Designing a minibinder against IscX

The target is the FeS assembly protein IscX from Pseudomonadota: MRWNNIQEIAEALEEGHCDQELENIRLKKIHSWVIQLLDFEDDPGKFNERILEAIQDEWKKIRGIDE

The starting design is a 79-residue minibinder: HRQIRLLKRMERALERRKRRVFRVAFRLAARLLREAGAGSSEARRYARQIMQIAMRTYLIIRAMIARIRRLLRELKRQQ

This is the structural model for those sequences.
Amino acid sequence: MRWNNIQEIAEALEEGHCDQELENIRLKKIHSWVIQLLDFEDDPGKFNERILEAIQDEWKKIRGIDE
Amino acid sequence: HRQIRLLKRMERALERRKRRVFRVAFRLAARLLREAGAGSSEARRYARQIMQIAMRTYLIIRAMIARIRRLLRELKRQQ
């Protein structure tokens, strides 16, 4: 799984952190959790703020669908 | 209310994990074989163990989902 797999990453984050409040989560925390995913195989430094924001937005979308 | 909402969220998260467990295991095993070389008998043993652990993990997740569903039914009856 690589940085451009936005939907898959967001699904994995909801899988592991379904109790996390998404309104105030820091992008640094999202980065930390993404690089710790067991099947993440991209460069931990090969990201930008827009990618992290896209992951956050997709995660919020998934959380809304599940509720 | 909040308790039921959290349990439903947990159930859905476990369903996601159940659907992903073999994909994750396959990716881990494939990475191990790439890094160690396809001819490594030790890497092949570990890859097999990863897939065996995935099967056991899948069964555990399935049991956890069943327990959460029972809890949800009990809580809904109390409403």
């Amino acid at each position: 799984m690589r940085w451009n797999n936005i939907q898959e990453i967001a699904e994995a984050l909801e899988e592991g952190h379904c109790d996390q409040e998404l309104e105030n989560i820091r992008l640094k925390k999202i980065h930390s959790w993404v690089i710790q995913l067991l099947d993440f195989e991209d460069d931990p430094g090969k990201f930008n703020e827009r990618i992290l924001e896209a992951i956050q937005d997709e995660w919020k979308k998934i959380r809304g669908i599940d509720e | 209310h909040r308790q039921i909402r959290l349990l439903k969220r947990m159930e859905r998260a476990l369903e996601r994990r159940k659907r992903r467990v073999f994909r994750v295991a396959f990716r881990l095993a494939a990475r191990l074989l790439r890094e160690a070389g396809a001819g490594s008998s030790e890497a092949r043993r570990y890859a097999r163990q990863i897939m065996q652990i995935a099967m056991r993990t899948y069964l555990i997740i399935r049991a956890m989902i069943a327990r959460i569903r029972r809890l949800l039914r009990e809580l809904k009856r109390q409403q």

All structures here are computed, and every effect on binding is judged from those models rather than measured.

What happens when the binder takes R9H and L28M together? On its first helix, R9 lies against target C18 and R63, hydrogen-bonds to the C18 backbone and forms a salt bridge with E67, while L28 rests on target L38. Predicted binding is reduced, and the model cannot place the variant reliably. Histidine is shorter than arginine and mostly uncharged, which may matter, but either swap could be responsible.

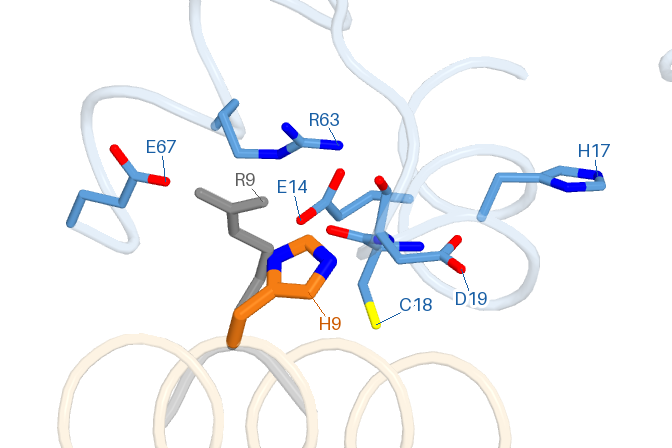
R9H is overlaid on the earlier pose near target C18, R63 and E67, with the old side chain gray, the new one orange and target residues blue. In every panel, a dashed line is a polar contact in that particular model; the text follows the consensus of the predictions, so the two can differ.

How about A13D with R34E? Binder A13 sits against target E15 and C18, and R34 pairs with target E41. Predicted affinity is far lower, with no dependable binding position. Both swaps put an acid beside a target acid, so repulsion is a likely cause.

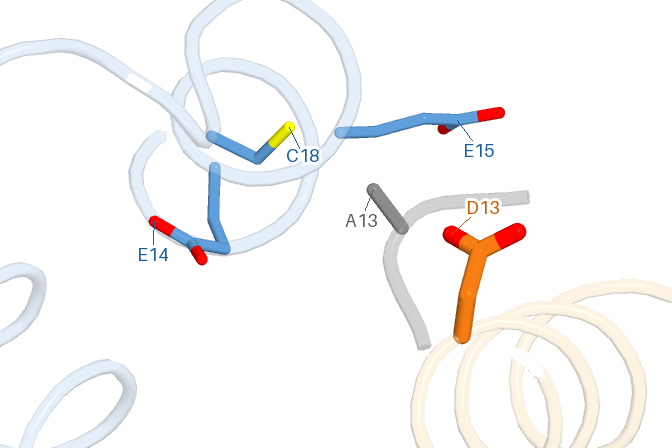
A13D is shown with target E14, E15 and C18.

What do V24Y and L28D do? These first-helix residues touch a target loop, V24 at D39 and L28 at L38. The pair is expected to hurt, and the complex becomes uncertain. Tyrosine may be too bulky, or aspartate may be a poor neighbor for leucine. The starting design remains the current lead.

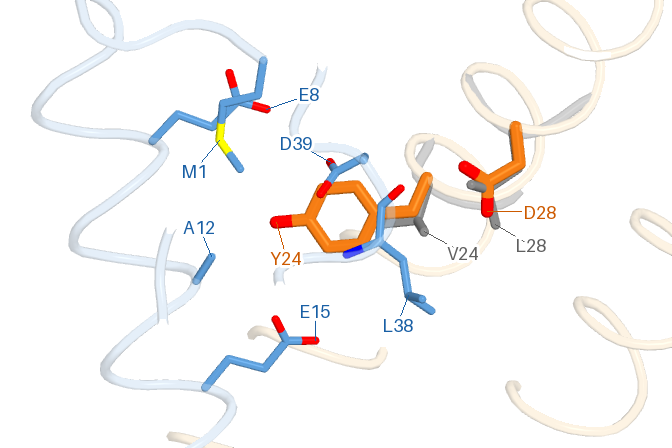
V24Y and L28D are overlaid on the earlier pose near target L38 and D39.

What follows from R16I alone? Binder R16 forms a salt bridge with target D66. Predicted binding is improved, and this candidate becomes the current lead. I16 nestles against target E11, E14 and E15, probably using the carbon portions of their side chains. Nearby, binder R12 gains a salt bridge to E14 and contact with the like-charged R63 but loses its hydrogen bond to the D66 backbone, and R9 lets go of C18. The new packing apparently outweighs the losses.

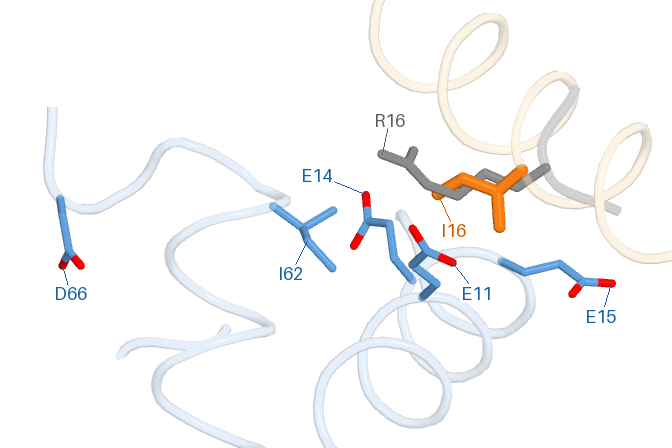
R16I is shown with target E11, E14, E15 and D66.

How does the binder respond to R5K and A63I? Neither R5, on its first helix, nor A63, on its second, touches the target consistently. Predicted affinity is higher, so both swaps join the current lead. K5 now rests on target E67 and binder R9 regains C18, while I63 makes no lasting contact. Lysine beside an acid is a plausible explanation, though an indirect effect of I63 cannot be excluded.

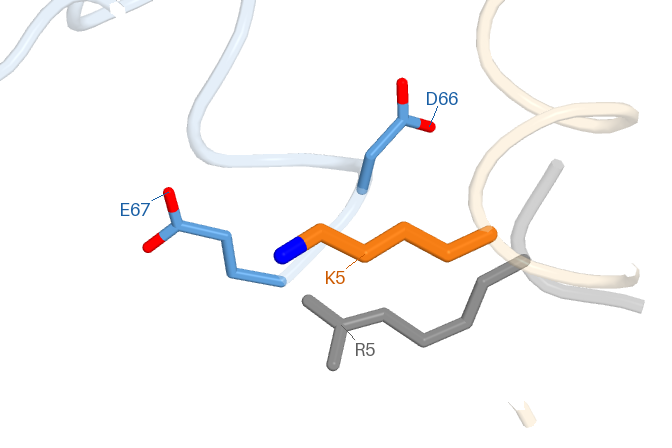
R5K is shown with target D66 and E67.

What comes of R27S with R62Q? Binder R27 touches target M1 and forms salt bridges with E8 and D39, whereas binder R62, on the second helix, has no regular partner. Predicted binding is sharply reduced. S27 still touches D39 and hydrogen-bonds to E41, and binder V24 picks up L38. However, the salt bridges at position 27 vanish, as do those from binder R20 to E8 and R31 to E41. Q62 makes no lasting contact, so the weakened charge network around position 27 is the likelier cause.

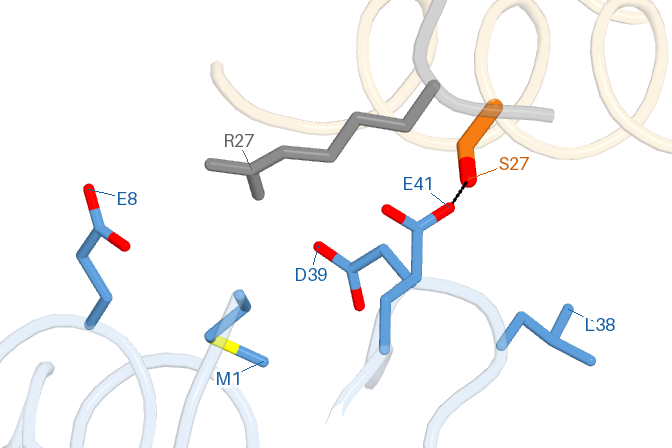
R27S is shown with target E8, D39 and E41.

What does R9F do by itself? In the current lead, binder R9 lies against target C18 and R63 and pairs with E21. The swap is expected to hurt badly, and no trustworthy complex emerges. An aromatic ring would remove any repulsion from R63, but it cannot form a salt bridge, which suggests that arginine's reach and charge matter more.

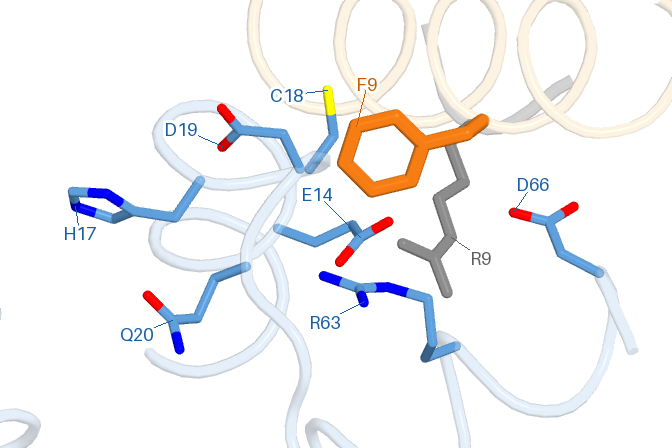
R9F is overlaid on the earlier pose near target C18, D19 and R63.

Where do R17G and E35Q take the design? Binder R17 lies against target E15 and forms a salt bridge with it, while binder E35 has no steady partner. The pair is expected to help and is carried into the current lead. G17 only grazes E15, and Q35 stays clear of the target. The contacts do not explain the gain. Removing a negative charge near an acidic target might contribute, as might relieving crowding at position 17.

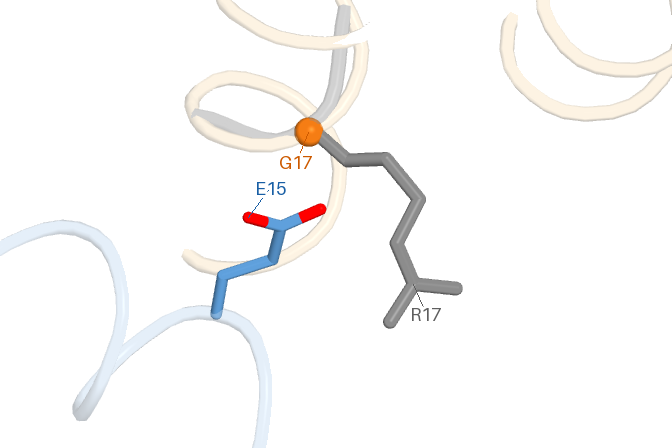
R17G is shown with target E15.

What if R9M is paired with R20E? Binder R9 now pairs with both target E21 and E67, while R20 touches target A12 and pairs with E15 and D39. Predicted affinity is much lower, and the binder's placement is unresolved. Methionine keeps some length without the charge, and glutamate would face target acids, so both swaps are suspect.

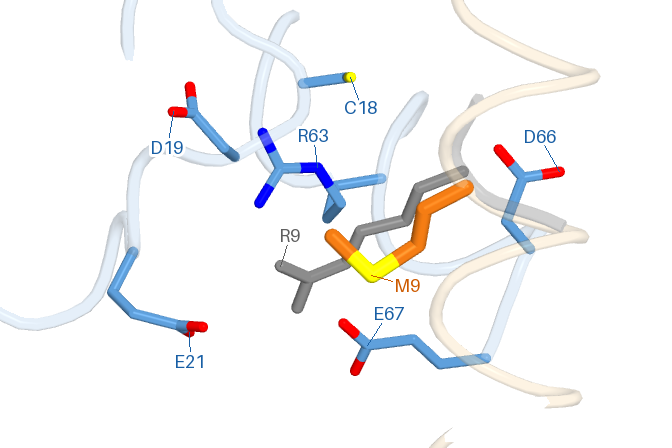
R9M is overlaid on the earlier pose near target C18, E21 and E67.

How do R9N and R34K fare? Binder R9 has the same partners, and R34 pairs with target E41. Predicted binding is reduced. N9 keeps only C18, and K34 has no lasting contact, although binder R12 gains a salt bridge to E14. The lost charge pairs probably account for the drop. Lysine keeps the positive charge but is shorter than arginine, and here it does not hold E41.

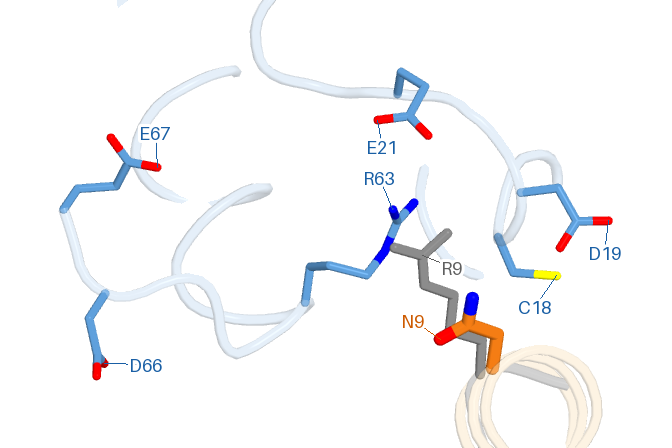
R9N is shown with target C18, E21, R63 and E67.

What is the effect of R27D? Binder R27 forms salt bridges with target E8 and D39. Predicted affinity is far lower, and the model finds no convincing arrangement. Aspartate presumably turns attraction into repulsion. Together with the serine candidate, this points to a need for a long, positive side chain here.

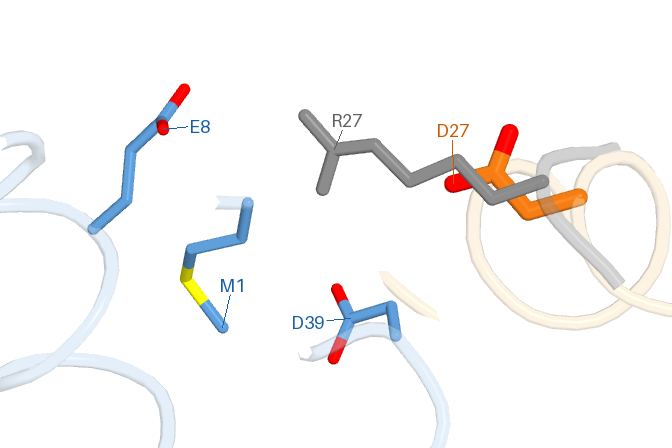
R27D is shown with target M1, E8 and D39.

How does the design take R12E with R31M? Binder R12 pairs with target D66, while R31 pairs with target E41 and hydrogen-bonds to the backbone of L38. The combination is expected to hurt severely, and the binding position becomes unclear. E12 would face an acid, and M31 cannot replace arginine's polar bonds, but their shares of the loss are unknown.

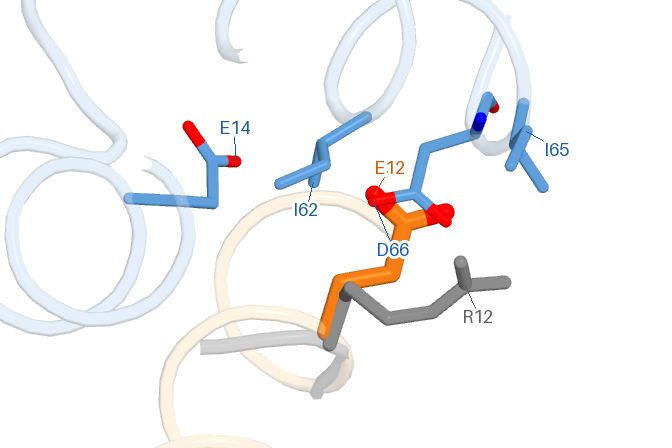
R12E is overlaid on the earlier pose near target E14, I62 and D66.

What does G17N change? Binder G17 only just reaches target E15. Predicted binding is reduced, so glycine stays. N17 makes fuller contact with E15, yet that brings no benefit. Perhaps this spot favors little bulk, which would also fit the earlier replacement of arginine.

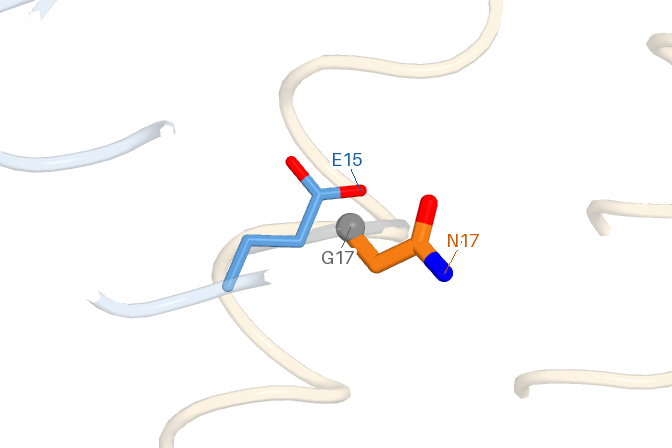
G17N is shown with target E15.

What about R9I with R12H? Binder R9 pairs with target E21 and E67, and R12 with target D66. Predicted affinity is much lower, and the modelled complex is unreliable. Both swaps give up reach and charge, though the R9F result suggests that losing R9 could be enough.

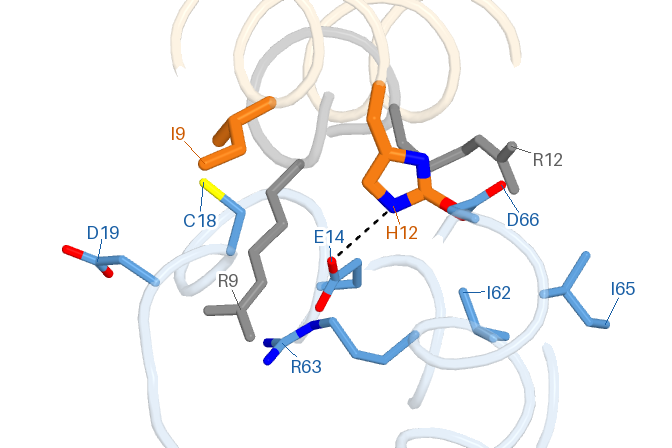
R9I and R12H are shown with target C18, R63 and D66.

How do R9W and R20L work out? Binder R9 lies across target C18 and R63 while pairing with E21 and E67, and R20 pairs with target E15 and D39. Predicted binding is greatly reduced, with no clear docking position. Hydrophobic side chains probably cannot make up for these salt bridges, although the two effects cannot be separated.

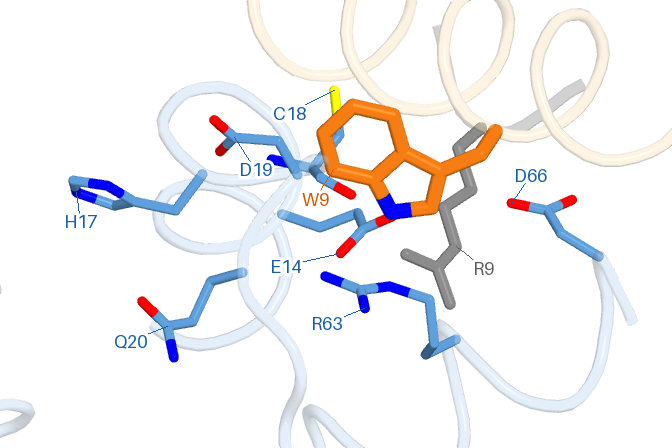
R9W is overlaid on the earlier pose near target C18, D19 and R63.

What does R12F do on its own? Binder R12 rests on target D66 and forms a salt bridge with it. Predicted binding is essentially unchanged, and the current lead keeps its arginine. F12 settles against target E14 and I62, so new packing seems to offset the lost charge pair.

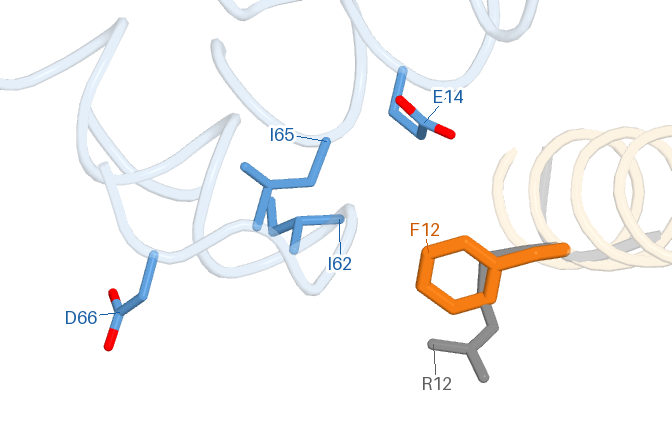
R12F is shown with target E14, I62 and D66.

What results from Q3R with M10R? Near the start of the first helix, binder Q3 has no consistent contact and M10 merely brushes target C18. Predicted affinity is higher, and both swaps enter the current lead. R10 lies against C18 and forms a salt bridge with D19, while R3 finds no steady partner. The new bridge is the likeliest reason, though extra positive charge from R3 may also help.

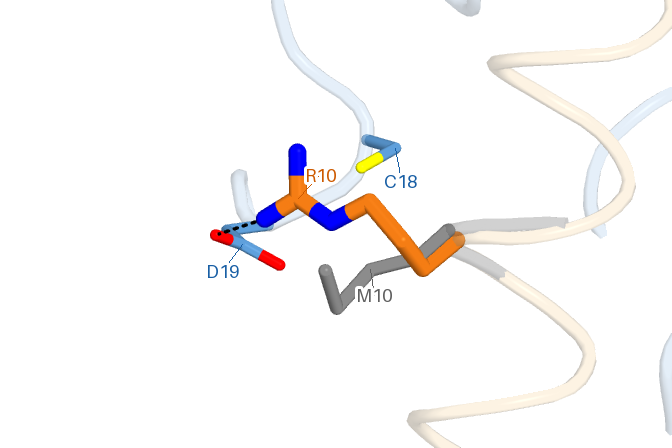
M10R is shown with target C18 and D19.

The best design overall carries Q3R, R5K, M10R, R16I, R17G, E35Q and A63I. Its modelled interface is confident, and its predicted binding is greatly improved over the start.

Its sequence is: HRRIKLLKRRERALEIGKRRVFRVAFRLAARLLRQAGAGSSEARRYARQIMQIAMRTYLIIRIMIARIRRLLRELKRQQ

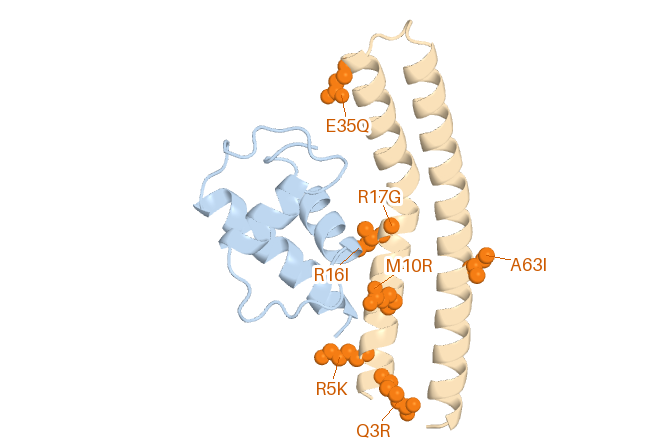
The whole final complex shows the target in pale blue, the binder in pale orange and side chains that differ from the start as orange spheres.

For IscX, the predictions favor a helix that presents long, positive side chains to an acidic surface. The clearest cases are binder R9, which reaches target C18 and E21, and R27, which reaches target E8 and D39. Binder R10 adds target D19, R19 adds E11, R20 and R23 serve the patch around E8, and R31 and R34 hold E41. These arginines were changed only in combination or not at all, so their individual value is less certain.

Packing has a place too. The models favor isoleucine at binder position 16, against target E11, E14 and E15, and accept either arginine or phenylalanine at 12. The best design keeps small residues at 13 and 17, and modest hydrophobic ones at 24 and 28 against target D39 and L38. The predictions argue against placing acids on this face, replacing R9 or R27, or assuming that more contact always means a better fit.